# Swap by Swap: A Nanobody against a DUF1488 Protein

A single leucine sits at the heart of this site. It lies on a strand of the target, a DUF1488 domain-containing protein from Pseudomonas, and residues from all three of the binder's CDR loops meet on it. No experiment stands behind what follows: the structures and the effects on binding are all computed.

Target: MSDTIQIPAKHFIGSGKSPWLIIGRVPGDDDDTGYLVMADDWSQAHTLFVEALHDSAGIDDDDRAGLIDRHDTDHFITTSQHLA

Starting nanobody: QVQLQESGGGLVQAGGSLRLSCAASGRTSSIYFVGWFRKAPGKEREFVAAIFWSGSNPYYADSVKGRFAFSRDNAKNTVYLQMNSLKPEDTAVYYCVAVEAVRVDGRTNLLGPYWGQGTQVTVSS

The predicted pose of the binder on its target:
Amino acid sequence: MSDTIQIPAKHFIGSGKSPWLIIGRVPGDDDDTGYLVMADDWSQAHTLFVEALHDSAGIDDDDRAGLIDRHDTDHFITTSQHLA
Amino acid sequence: QVQLQESGGGLVQAGGSLRLSCAASGRTSSIYFVGWFRKAPGKEREFVAAIFWSGSNPYYADSVKGRFAFSRDNAKNTVYLQMNSLKPEDTAVYYCVAVEAVRVDGRTNLLGPYWGQGTQVTVSS
Repeated sequence: MSDTIQIPAKHFIGSGKSPWLIIGRVPGDDDDTGYLVMADDWSQAHTLFVEALHDSAGIDDDDRAGLIDRHDTDHFITTSQHLA
Repeated sequence: QVQLQESGGGLVQAGGSLRLSCAASGRTSSIYFVGWFRKAPGKEREFVAAIFWSGSNPYYADSVKGRFAFSRDNAKNTVYLQMNSLKPEDTAVYYCVAVEAVRVDGRTNLLGPYWGQGTQVTVSS
């Protein structure tokens, strides 16, 4: 049976031409966060999302470098949808 | 699952106003994101405006910011696009889009996108 859950809306970010809906988390977090990312391509959308996710989680620059070094940042993403 | 019906399109003179509606029906309890797009002849489909259903501020494309206003009626599962100061370049078929979000085993899945059939807006000079 489908279980209907409202996922918290977080942020509209970026200034590109296409909307990308991206859901994910910093490795180790228990919950996903969603963003609408305006970007010209996936690479730009992905970069903006990862940066926004780190900012939202309050992760400082030293810790980010460690997380990126230890993780493929594709693993920050649970799911995404290009809306175009 | 989710069905979307746009309405409110029509012919209007430049400088005029129209209000578009998008009524959601069927399984609407998991709607997460609702947006408006438009497609003009000879152009790519273009993002216009959107909102997350849980109530954050709407986001607008630069080309319509300050002229269009996105709103919603939670009781009717309907969103609106108030279009003011219309220009001939706003002429297009306007589409409503929705994305559902559900959790399965603590993980988020997106469903959709679900598109309406569109409503024509024509702005004459």

Binder residues are numbered sequentially along the chain shown. The central leucine is the target's L21. In the starting model it was touched by the binder's Y32 (CDR1), F52 (CDR2), and V99 and L110 (CDR3). Around it the target offered more grease: I7, I23, L36, M38 and L83. Polar features lay nearer the edges, including H11, D32, and the strand T79, S80 and Q81. The binder's framework residues F37 and F47 covered the target's P19.

Each variant below was built on the baseline, meaning the best design so far. Try to guess each result before reading it.

## Y32F

Y32, in CDR1, lay against the target's I7, L21 and I23. The swap to phenylalanine kept the ring and removed its hydroxyl.

It was predicted to improve binding, and the variant became the new baseline. F32 kept all three contacts and added I5, while T108 elsewhere in the binder lost its hydrogen bond to D32. A plain ring probably suits this greasy pocket better than one carrying a polar group.

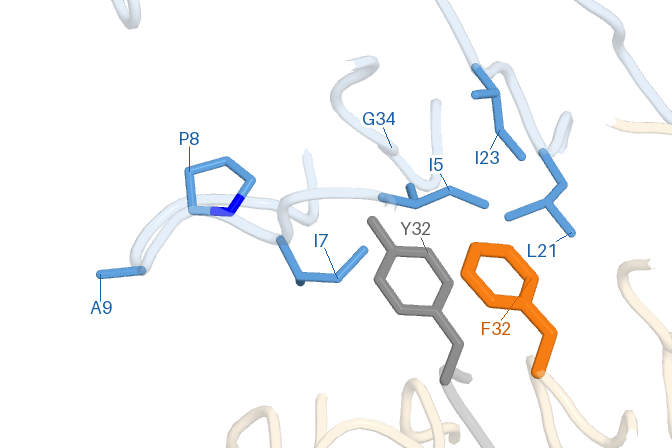
Y32F in close-up, with the old side chain in gray, the new one in orange and target residues including I5, I7, L21 and I23 in blue. Here and below, any dashes link polar atoms that lie close in one sampled model; the text follows the consensus of the predictions, so the two can differ.

## G112T

G112, late in CDR3, came only marginally close to the target's Q81. Threonine added a small, polar, branched side chain.

The swap was predicted to be tolerated, with no real change, so the baseline stayed. T112 came no nearer to Q81. Its neighbor L110 gained contact with Q81 and backbone hydrogen bonds to T79 and Q81, yet the prediction did not reward them.

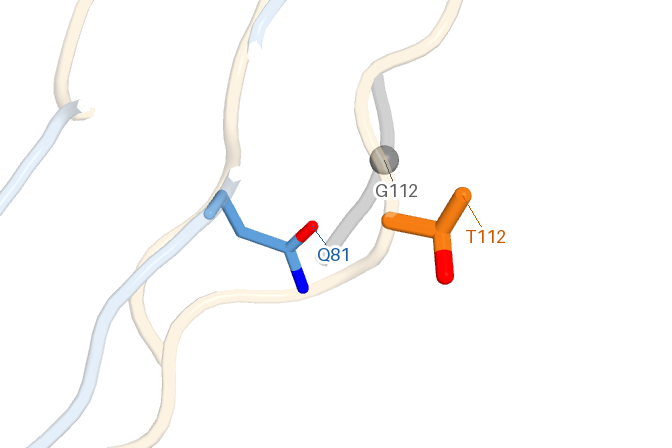
G112T beside the target's Q81.

## A101L and G112E

Two CDR3 swaps came together. A101 had only a faint contact with the target's I5, and G112 was again at the margin of Q81. The first swap added greasy bulk, the second a negative charge.

Predicted affinity rose, and the pair was carried forward. L101 now rested on I5, a sensible match of greasy surfaces, while E112 stayed marginal. L110 made the same gains as in the G112T variant, and F52 lost F12. The pair was not separated, so neither swap can claim the benefit.

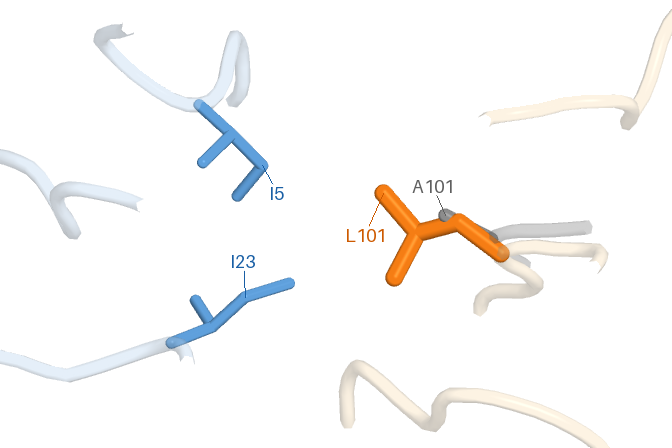
A101L near the target's I5 and I23.

## R103N and T108F

In the updated baseline, R103 in CDR3 formed a salt bridge with the target's D3, and T108 touched T78. This variant removed the arginine's charge and put an aromatic ring at 108.

The pair was predicted to be harmless, and the baseline was kept. N103 lost its hold on the target, F108 reached D3 and I5, and L110 let go of Q81. Either the salt bridge was worth little, or the new ring made up for it.

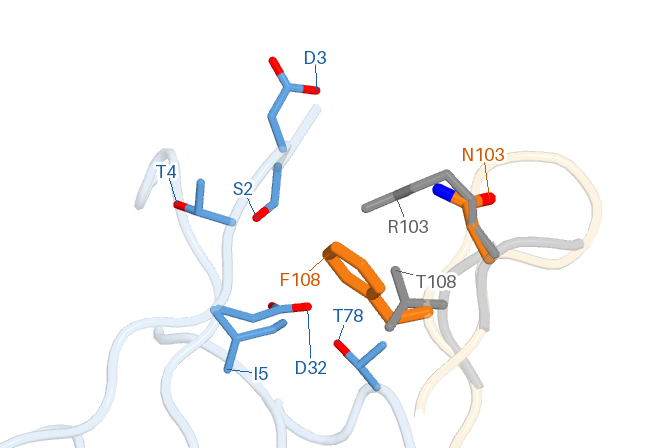
T108F and R103N near the target's D3, I5 and T78.

## P58N and L110R

P58, in CDR2, only grazed the target's F12. L110, in CDR3, was far more engaged: it lay across L21, I23, T79, S80 and Q81, with backbone hydrogen bonds to T79 and Q81. The swaps brought in a polar asparagine and a long, charged arginine.

Together they were predicted to impair binding, and the baseline stood. R110 kept only a trace of contact with T79, N58 had none, and the whole binder shifted. L111 moved onto L21 and I23, and V99 onto L83, but P113 lost L83. A charged side chain probably fits poorly where leucine had met grease, though P58N was also present.

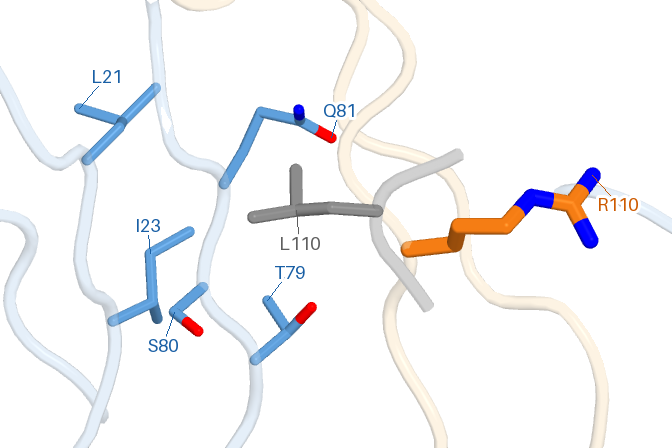
L110R near the target's L21, I23, T79, S80 and Q81.

## S56W

S56, in CDR2, touched the target's H11 and hydrogen-bonded to it. Tryptophan replaced this small polar residue with a large aromatic one.

Predicted affinity held steady, so the baseline was unchanged. W56 found no lasting partner on the target, while neighboring N57 moved against H11. That replacement contact may be why losing the hydrogen bond cost so little.

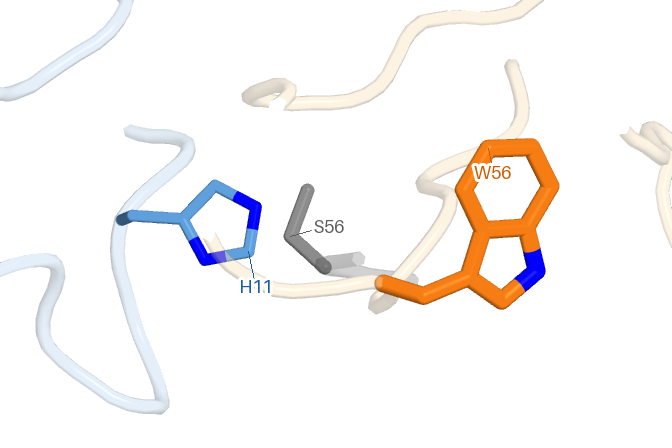
S56W near the target's H11.

## L101A and T108I

This variant returned position 101 to alanine, removing the leucine that touched the target's I5. It also replaced T108, which touched T78, with the greasier isoleucine.

The result was predicted to be neutral, and the baseline remained. A101 lost I5, I108 picked it up while keeping T78, and R103 lost its salt bridge with D3. One greasy contact with I5 may have stood in for the other.

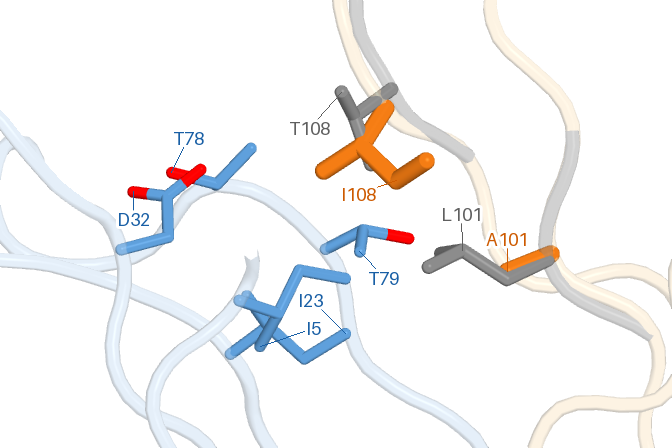
T108I and L101A near the target's I5 and T78.

## Y59M and L110P

Y59, in CDR2, rested on the target's F12 and M38. L110 still held its broad strand contacts and both backbone hydrogen bonds. Methionine replaced the first, and proline, with its stiff ring, the second.

The pair was predicted to be severely damaging, and the baseline was kept. P110 retained only T79 and lost both hydrogen bonds. M59 kept F12 and gained H11 but gave up M38. F47 gained M38, while F33 lost L21. The collapse of contacts at 110 is the likelier cause, but Y59M cannot be cleared.

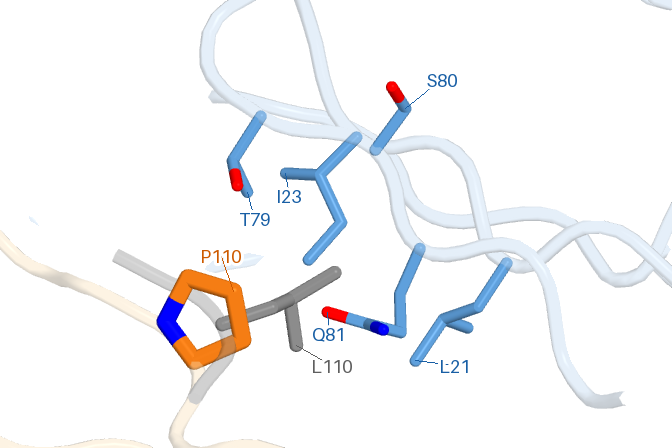
L110P near the target's L21, I23, T79, S80 and Q81.

## R103H

This single swap tested the arginine that formed a salt bridge with the target's D3. Histidine is shorter and usually carries less positive charge.

It was predicted to be tolerated, leaving the baseline in place. H103 hung near D3 with little contact and no salt bridge. That charge pair, near the start of the target chain, seems to add little to the prediction.

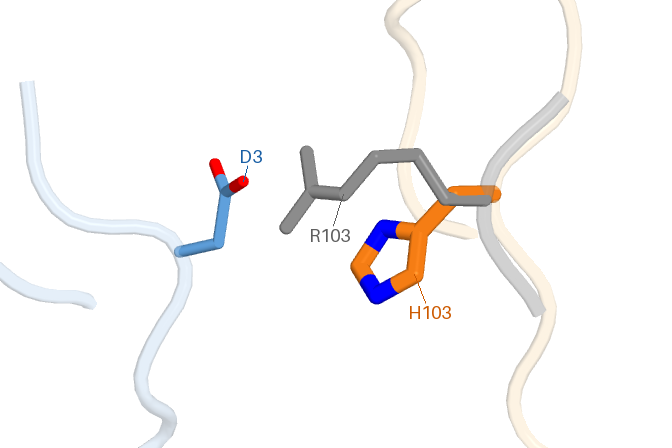
R103H near the target's D3.

## Y59F and L101N

Y59 touched the target's F12 and M38, and L101 touched I5. Phenylalanine removed only a hydroxyl at 59, while asparagine put a polar group at 101.

Predicted affinity barely moved, and the baseline held. F59 kept F12, traded M38 for L36 and added H11. N101 kept only a hint of I5. The hydroxyl at 59 appears dispensable, and so does a greasy side chain at 101.

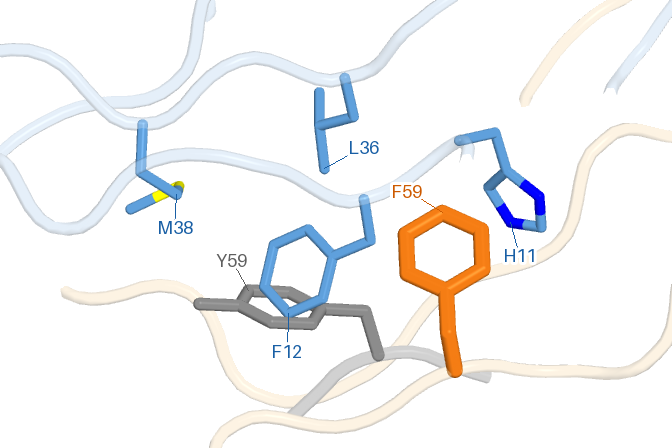
Y59F near the target's H11, F12, L36 and M38.

## G55E and T108P

G55, in CDR2, had no lasting contact with the target, and T108 touched T78. The swaps added a charged side chain at 55 and a rigid, fairly greasy one at 108.

The pair was predicted to be advantageous and became the new baseline. E55 lay against I7, and P108 touched I5 as well as T78. R107 gained a hydrogen bond to the backbone of T78, while L110 lost contact with Q81. I108 had made the same two contacts without a gain, so contacts at 108 do not explain the result, and the pair was never split.

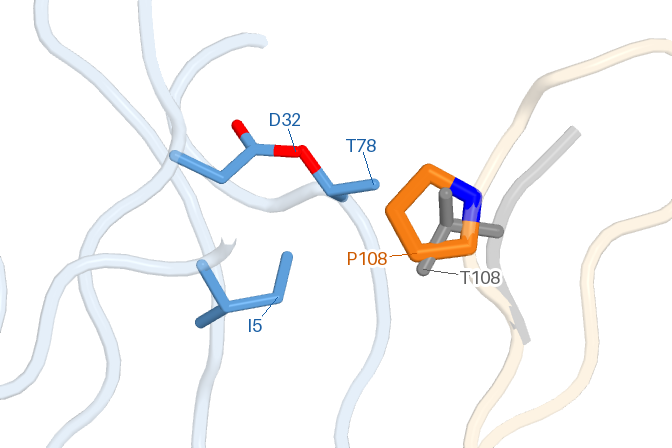
T108P near the target's I5, D32 and T78.

## F32L and L110I

F32 filled the greasy pocket of I5, I7, L21 and I23 on the target. L110 spanned L21, I23, T79 and S80, with backbone hydrogen bonds to T79 and Q81. Both swaps kept a greasy side chain but changed its shape.

Predicted affinity fell, so the baseline stayed put. L32 had only weak contact with L21 and I23. I110 kept its old contacts and added Q81, but lost one backbone hydrogen bond. V99 gained L83, and L101 lost I5. Losing the ring at 32 is the likelier problem, though the pair leaves doubt.

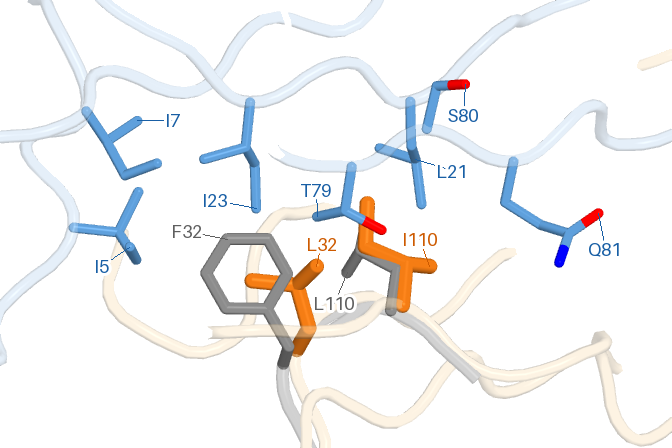
L110I and F32L near the target's I5, I7, L21, I23 and T79.

## Y59W and R103K

By now Y59 rested on the target's F12 alone, and R103 touched D3 and hydrogen-bonded to its backbone. Tryptophan offered a larger ring, and lysine kept the positive charge.

Both together were predicted to be harmless, and the baseline did not change. W59 stayed on F12, and K103 formed a salt bridge with D3. Each swap preserved the character of the old residue, which fits the flat result.

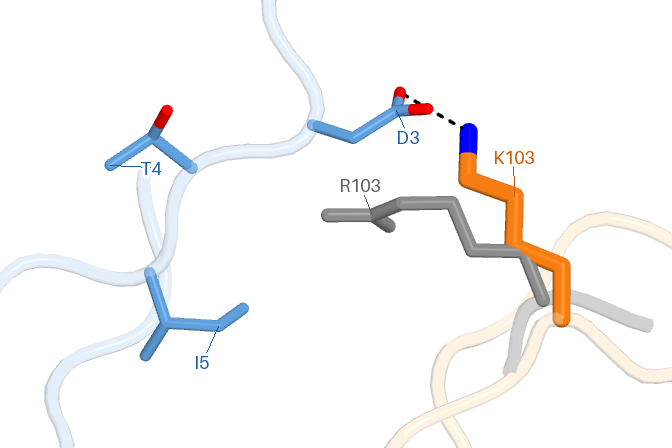
R103K near the target's D3, T4 and I5.

## R107S and N109L

R107, in CDR3, touched the target's T78 and hydrogen-bonded to its backbone. N109 came only slightly near T79. Serine shortened the first, and leucine made the second greasy.

The prediction showed no meaningful change, and the baseline was retained. S107 lost its contacts, and L109 came no closer to T79. The hydrogen bond from R107 therefore looks expendable, unless N109L masked its loss.

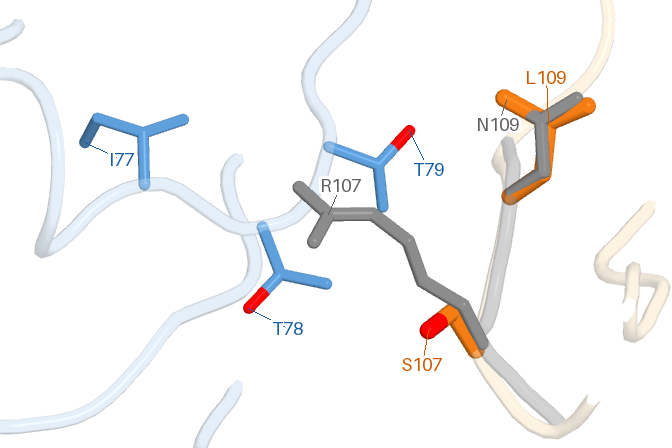
R107S and N109L near the target's I77, T78 and T79.

## A50L and V99L

A50, in CDR2, had no steady contact with the target, while V99, in CDR3, sat on L21. Both swaps added greasy bulk near the center of the site.

They were predicted to be very harmful, and the baseline survived. The new residues did make contacts: L50 with L36, and L99 with L21, Q81 and L83. But F32 lost I5, F33 lost L36 and F52 lost I7, while F32, F52 and S54 turned toward K10. The added bulk probably displaced better-placed neighbors; which swap did more is unknown.

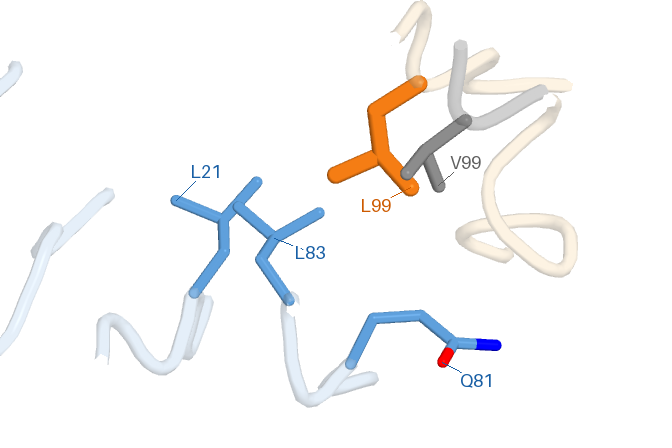
V99L near the target's L21, Q81 and L83.

## W53M

W53, in CDR2, had no lasting contact with the target despite its size. Methionine is smaller and more flexible.

The swap was predicted to be tolerated, and the baseline was kept. M53 did not touch the target either. L110 gained Q81, while F32 lost L21 and F52 lost Y35 and L36. A residue facing away from the target would be expected to matter little.

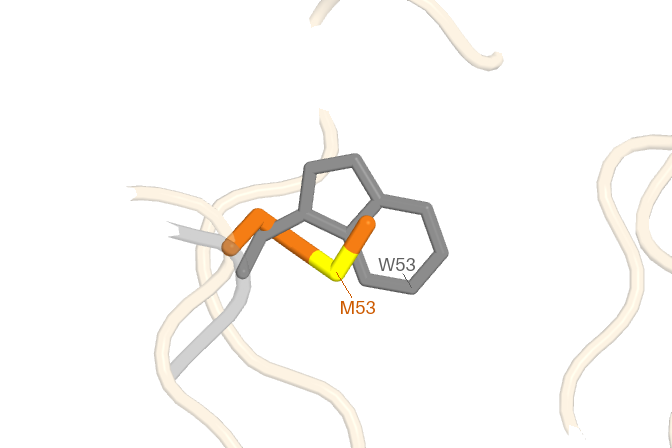
W53M, with no target residue close enough to be drawn.

## F33L and F52M

F33, in CDR1, lay against the target's L21, L36 and L83. F52, in CDR2, touched I7, H11, L21, Y35 and L36. Both aromatic rings gave way to slimmer greasy chains.

Predicted affinity rose, and this variant became the baseline. L33 kept L21 and L36, and M52 kept all but L21. E55 gained H11, V99 gained L83 and L110 gained Q81, while P113 lost Q81 and L83. Slimmer side chains may let the neighbors settle better, but the contacts do not prove it, nor show which swap helped.

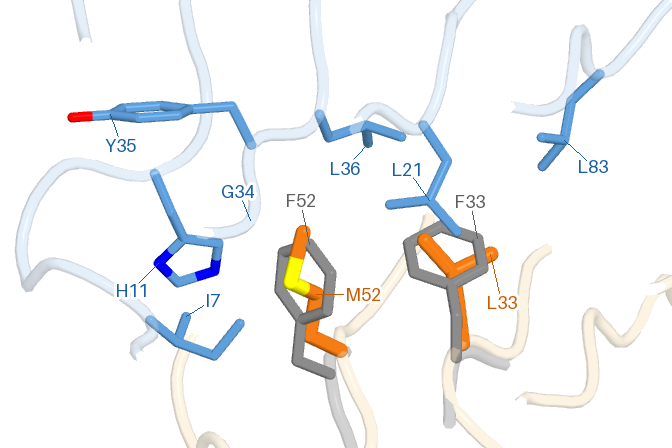
F52M and F33L near the target's I7, H11, L21, L36 and L83.

## The best design

That last baseline is the overall best. It carries Y32F, F33L, F52M, G55E, A101L, T108P and G112E, and its predicted gain over the starting design is large.

Final nanobody: QVQLQESGGGLVQAGGSLRLSCAASGRTSSIFLVGWFRKAPGKEREFVAAIMWSESNPYYADSVKGRFAFSRDNAKNTVYLQMNSLKPEDTAVYYCVAVELVRVDGRPNLLEPYWGQGTQVTVSS

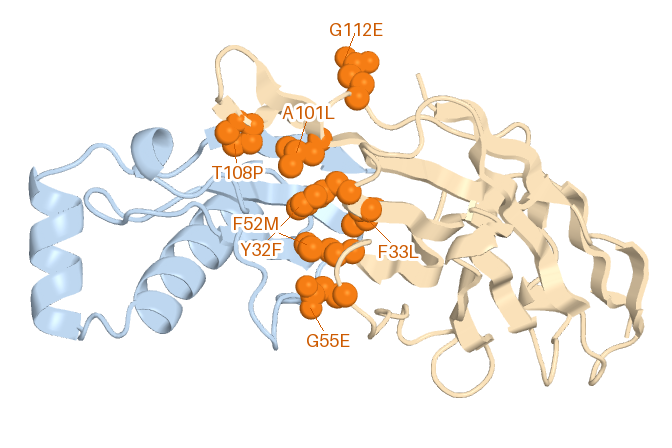
The whole final complex, with the target in pale blue, the binder in pale orange and the side chains that differ from the start as orange spheres.

## What this target wants from a binder

The predictions favor a greasy center built around the target's L21. At 32, they favor phenylalanine: removing tyrosine's hydroxyl helped on its own, and the variant with leucine there did worse, though L110I came with it. At 110, leucine is the safest choice. It covers L21 and I23 while its backbone bonds to the T79 to Q81 strand. Every variant that changed it did worse, although each carried a second swap.

Greasy does not mean bulky. Leucine at 33 and methionine at 52 were favored as a pair over two phenylalanines, and adding bulk at 50 and 99 together was strongly disfavored. At 59, an aromatic ring resting on F12 is a sound choice, with or without a hydroxyl.

The rim is more forgiving. Position 103 tolerated losing its charge pair with D3, and 101 and 108 accepted varied side chains. Glutamate at 55 and at 112 arrived in favored pairs, so its own value remains open. The framework contacts of F37 and F47 with P19 were never tested, which is a reason to leave them alone.

What to avoid, on these predictions, is charge or proline at 110, and extra bulk that pushes the central residues out of place. A new contact is not a gain in itself: several variants added contacts and were predicted to bind no better, or worse.